The starting design is a 92-residue minibinder that sits against the helices of a leucine rich repeat variant from Enterobacterales. Its second helix supplies most of the interface, helped by its first two strands and a loop.

Target sequence: MIHTIEEFVRLRNSNIPAEYMRAGVDEAPLLIWKELIEKKPDMRVWVARNKTIPKEIIVALSKDDNPIVRDAIAAKYPLDMDIYLSLSKDPDEGIRARLTYNKGLPISILKEMSESDPSDFVKSQAIDRYQQRIT

Starting binder: MKKLKKKDGVLTIEVYDPYFDITVKKKKGSNEATFTLIGEDVPEKTKTFNIKDKNFAEQVKEFTKEIAKTDDDKNEFDADLAIIFRYLKKNQ

All structures and outcomes here are computed predictions, not laboratory measurements. Every substitution is made in the binder and judged against the current lead, initially the starting design.

## Trial 1

Binder M1 rests on target V45 and I68, K3 grazes target I68, and E76 forms a salt bridge with target R49. Does M1W/K3L/E76Q affect predicted binding?

Result: It doesn't appear to, and the current lead stays. W1 and L3 only brush the target, Q76 hydrogen-bonds to target R98, and binder D78 leaves target Y101. Gains and losses may cancel.

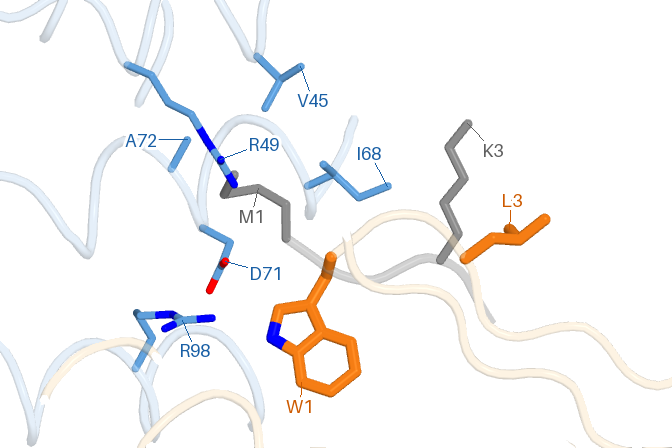
M1W/K3L near target V45 and I68, with old side chains gray, new ones orange and target residues blue. In every panel, a dashed line is a polar contact in that particular model; only those that persist from model to model count as bonds in the text.

## Trial 2

Binder M1 lies on target V45 and I68, E76 pairs with target R49, and R86 meets target E93 and F121. Does M1Q/E76D/R86G reduce predicted affinity?

Result: Yes, sharply. The variant cannot be placed reliably, so its contacts are unknown. Glycine removes an interface side chain and may loosen the helix, but no single substitution can be blamed.

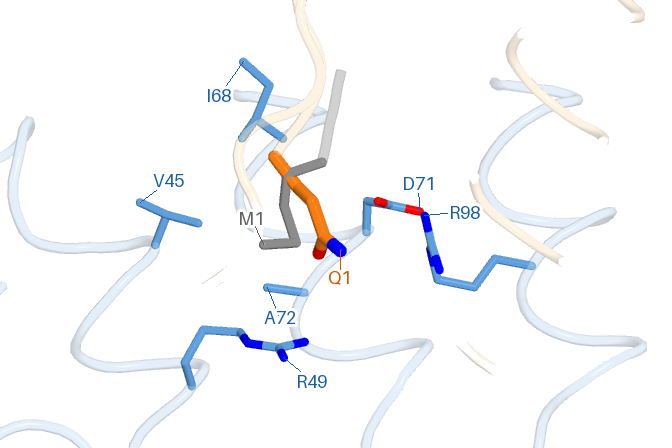
M1Q near target V45 and I68, with the variant laid onto the current lead's pose.

## Trial 3

Binder I83 leans on target R98, while M1 and E76 meet target V45, I68 and R49. How would you characterise the impact of M1R/E76D/I83W on the bound state?

Result: The modelled bound state is greatly destabilised, with no dependable arrangement. Tryptophan could crowd the interface, arginine brings charge to a nonpolar patch, and aspartate has less reach, but their effects are not separated.

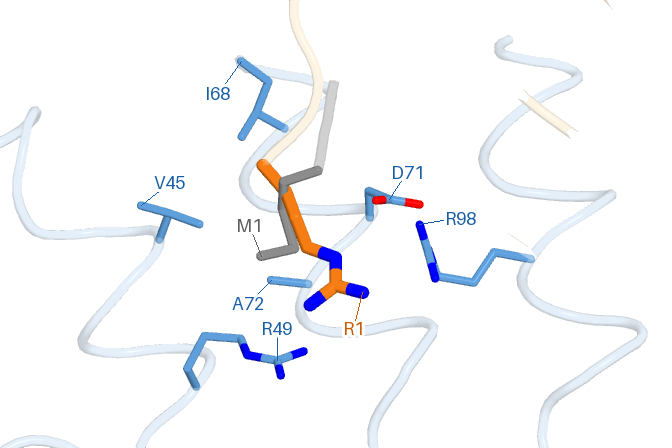
M1R near target V45 and I68, superimposed on the current lead's pose.

## Trial 4

Binder Y19 skims target Y20 and M21, D72 bonds with target Y77 and K103, and D80 pairs with target R98. If Y19M/D72H/D80Y went in, would the complex be more or less stable?

Result: Far less stable, by prediction, and its geometry is uncertain. Removing acids that face positive target residues is a plausible cause.

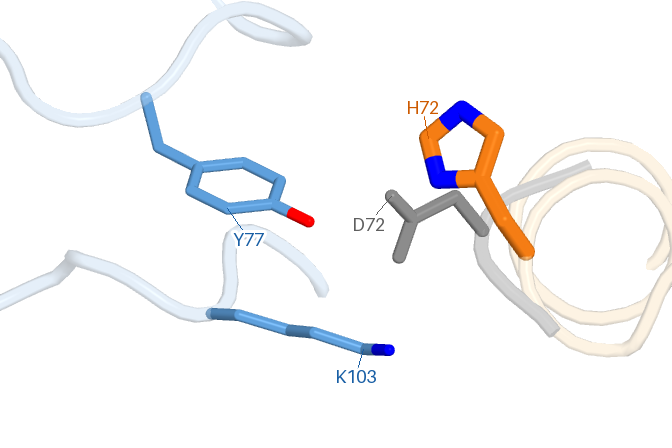
D72H beside target Y77 and K103, overlaid on the current lead's pose.

## Trial 5

Binder R86, in the second helix, forms a salt bridge with target E93 and rests on target F121. Is the effect of R86H on predicted affinity positive, negative, or null?

Result: Positive, and this variant becomes the current lead. H86 hydrogen-bonds to target E93 and lies against both it and F121. A compact ring probably fits here better than a long, flexible chain.

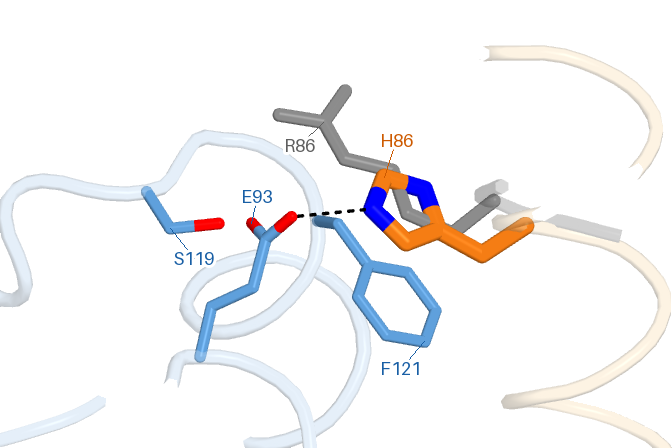
R86H beside target E93, S119 and F121.

## Trial 6

Binder K2 pairs with target D92, D72 bonds with target Y77 and K103, and F77 makes no lasting target contact. Would K2I/D72E/F77L make binding worse or better?

Result: Better, as modelled, and all three are carried forward. The backbone of I2 hydrogen-bonds to target D71, while E72 only grazes target Y77 and L77 stays off the interface. Binder I83 gains target A97, and M1 loses a contact with target W46. Isoleucine may steady the first strand, though its share of the gain is unknown.

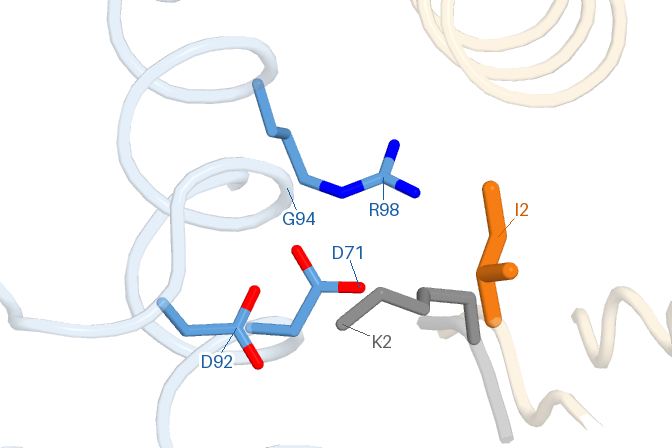
K2I near target D71 and D92.

## Trial 7

Binder loop residue P18 touches target W46 and R49, T70 has no regular target partner, and I83 covers target A97, R98 and F121. Does P18G/T70N/I83L affect predicted binding?

Result: Apparently not, so the current lead stays. G18 makes only faint contact, N70 makes none that lasts, and L83 meets target G94 and F121. A new backbone hydrogen bond between binder D17 and target R49 may offset the lost proline packing.

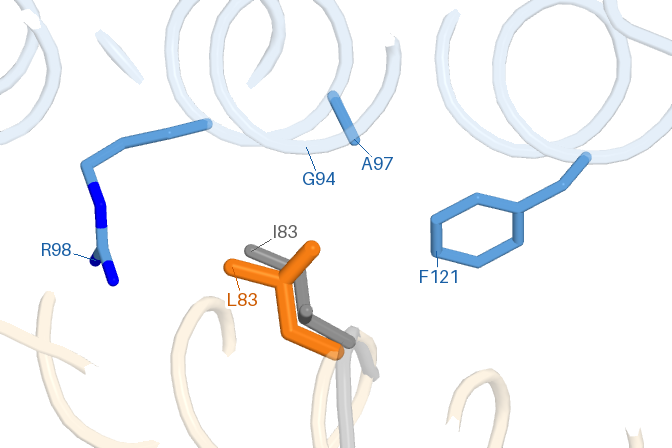
I83L among target G94, A97, R98 and F121.

## Trial 8

Binder D17, in the second strand, forms a salt bridge with target R49. Does D17E reduce predicted affinity?

Result: No, it raises it, and D17E joins the current lead. E17 pairs with target R98 and makes a backbone hydrogen bond with target R49, probably helped by its extra methylene. Binder M1, P18 and Y19 gain packing against target W46, K51 and V25 respectively, although binder E76 loses its bridge to target R49.

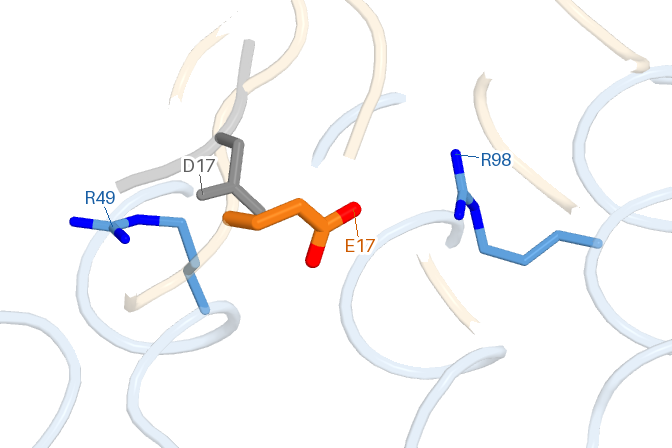
D17E with target R49 and R98.

## Trial 9

Binder D80, in the second helix, also pairs with target R98. What is the impact of D80S on the bound state?

Result: The computed bound state is destabilised. S80 still hydrogen-bonds to target R98, but the salt bridge is gone, as is the one between binder E72 and target K51. A neutral hydroxyl seems a poor replacement for the charge.

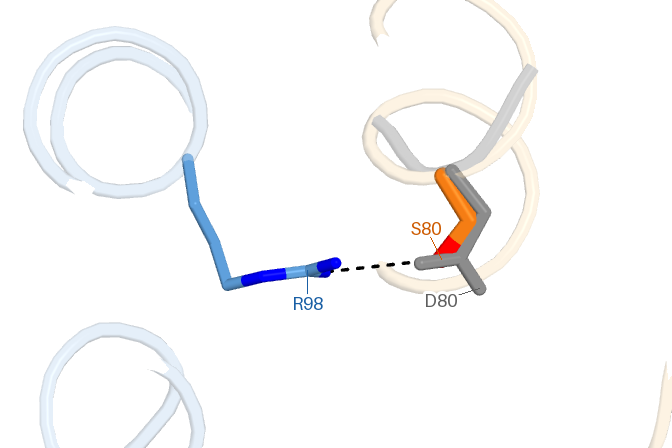
D80S beside target R98.

## Trial 10

Binder K90, late in the second helix, forms a salt bridge with target E93. With K90H, would the complex be more or less stable?

Result: Much less stable in the prediction. H90 holds no consistent contact, probably being too short and mostly uncharged. Further away, binder I2 and E17 lose their backbone hydrogen bonds and M1 leaves target A72, though E17 gains a bridge to target R49.

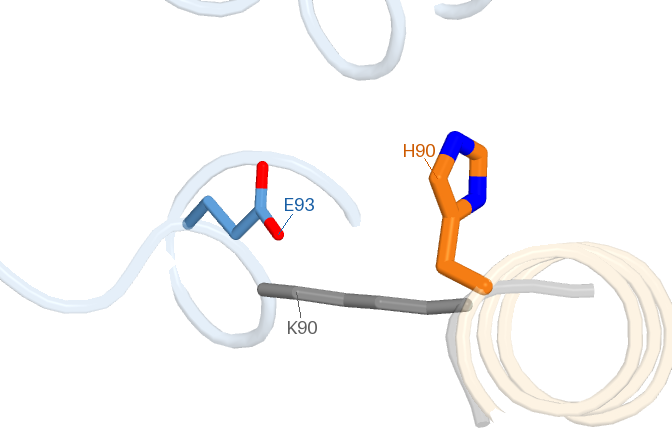
K90H near target E93.

## Trial 11

Binder I83 sits against target A97, R98 and F121. Is the effect of I83L alone on predicted affinity positive, negative, or null?

Result: Null, and isoleucine stays. L83 keeps target R98 and F121 and trades A97 for G94, suggesting that either branched hydrophobic side chain fills the space.

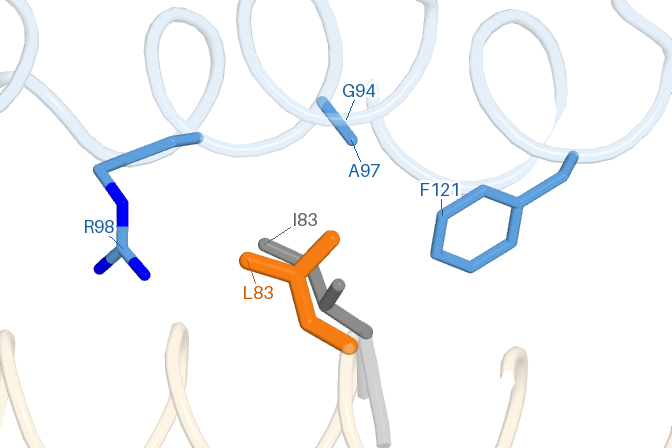
I83L against target G94, A97, R98 and F121.

## Trial 12

Binder H86 hydrogen-bonds to target E93 and nestles against it and F121. Would the reversal H86R make binding worse or better?

Result: Far worse, as computed. R86 regains its salt bridge and touches target F121, but the packing against target E93 goes, and binder I83 loses target F121. Close fit seems to matter more than charge here.

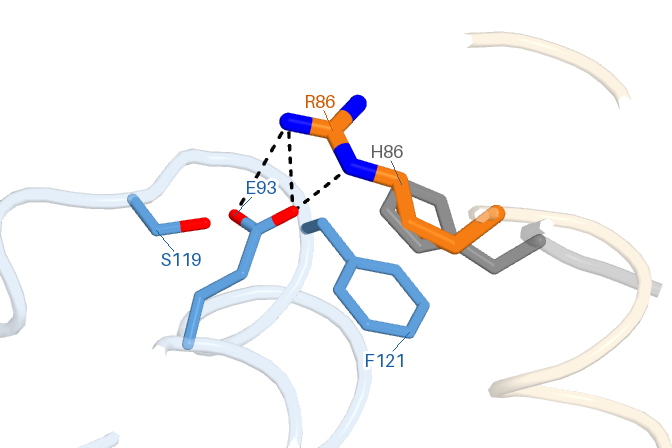
H86R beside target E93, S119 and F121.

## Trial 13

Binder M1 now lies among target V45, W46, I68, D71 and A72. Does M1I affect how the binder holds the target?

Result: It seems to: predicted binding weakens. I1 touches target V45, W46 and R49 only. Binder Y16 leaves target W46, and I2 and E17 lose their backbone hydrogen bonds. New links from binder E17 and N75 to target R49 and R129 do not compensate. Methionine's long, unbranched chain probably spans this patch better.

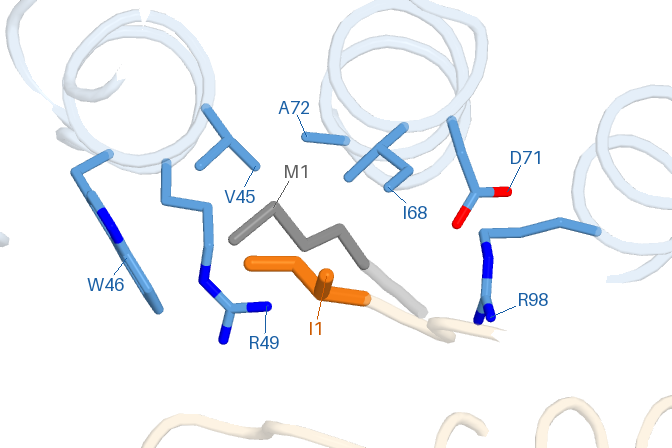
M1I among target V45, W46, R49, I68, D71 and A72.

## Trial 14

Binder E72 now pairs with target K51, I83 covers target A97, R98 and F121, and H86 meets target E93 and F121. How would you characterise the impact of E72D/I83L/H86Y on the bound state?

Result: The modelled bound state is essentially unaltered, and the current lead stays. D72 bonds with target Y77 and K103, and L83 swaps target A97 for G94. Y86 reproduces histidine's contacts, suggesting that another polar ring can serve, though it is not tested alone.

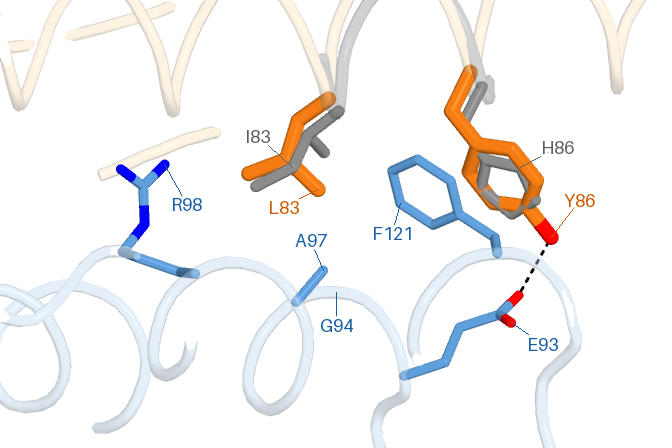
I83L/H86Y with target E93, G94, A97, R98 and F121.

## Trial 15

Binder Y16, in the second strand, rests against target W46. If Y16H went in, would the complex be more or less stable?

Result: It is predicted to be less stable. H16 scarcely reaches target W46, binder M1 leaves target A72, and I2 and E17 lose their backbone hydrogen bonds, although binder E17 and E76 gain bridges to target R49. The larger ring may help seat both strands.

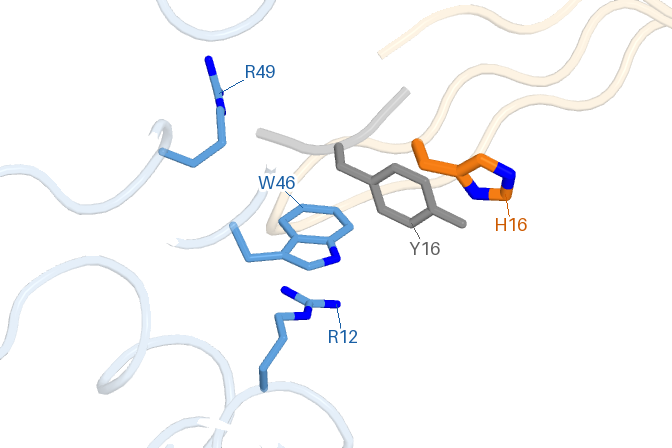
Y16H near target R12, W46 and R49.

## Trial 16

Binder I2 hydrogen-bonds to target D71 through its backbone. Is the effect of I2M on predicted affinity positive, negative, or null?

Result: Null, so isoleucine is kept. M2 preserves the bond, which probably explains the tolerance, although binder E76 loses a salt bridge with target R98.

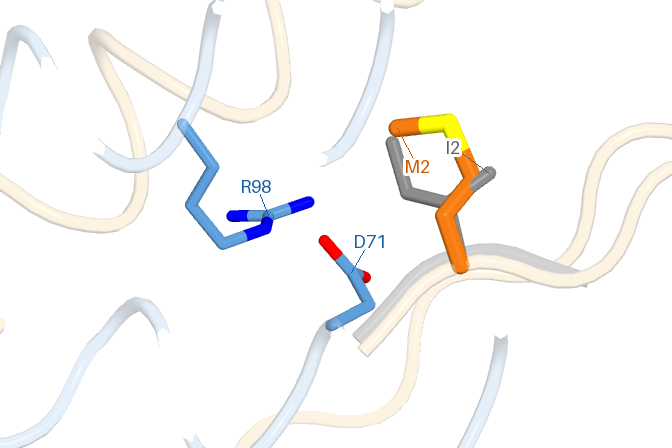
I2M near target D71 and R98.

## The overall lead

The best-ranked design comes from trial 8 and carries K2I/D17E/D72E/F77L/R86H. It is predicted to bind far better than the start, with a confidently modelled interface.

Final binder: MIKLKKKDGVLTIEVYEPYFDITVKKKKGSNEATFTLIGEDVPEKTKTFNIKDKNFAEQVKEFTKEIAKTDEDKNELDADLAIIFHYLKKNQ

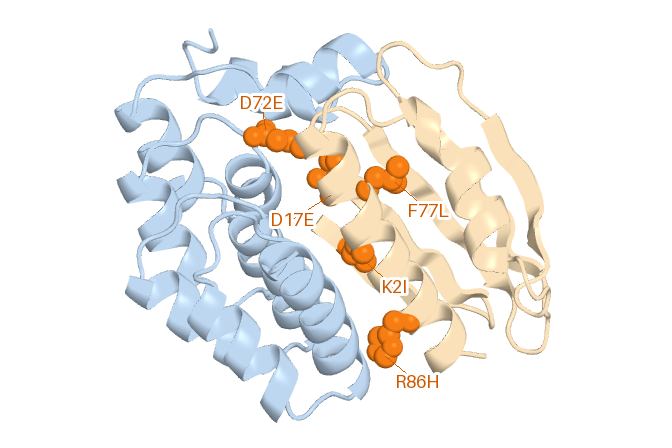
The final complex, with the target pale blue, the binder pale orange and side chains that differ from the start as orange spheres.

## What does this target want from a binder?

The predictions favor acidic side chains around target R98, supplied by binder E17, E76 and D80, with glutamate's reach preferred at 17 and a charge at 80. Near target E93 and F121, they favor lysine at binder position 90, a hydrogen-bonding ring at 86, and isoleucine or leucine at 83. On the binder's strands, they favor M1 across the target's V45 and I68 patch, Y16 against target W46, and intact backbone hydrogen bonds at positions 2 and 17.

They argue against isoleucine at binder position 1, histidine at 16 or 90, serine at 80 and arginine at 86. In these models, an added salt bridge seldom makes up for lost packing and backbone bonds.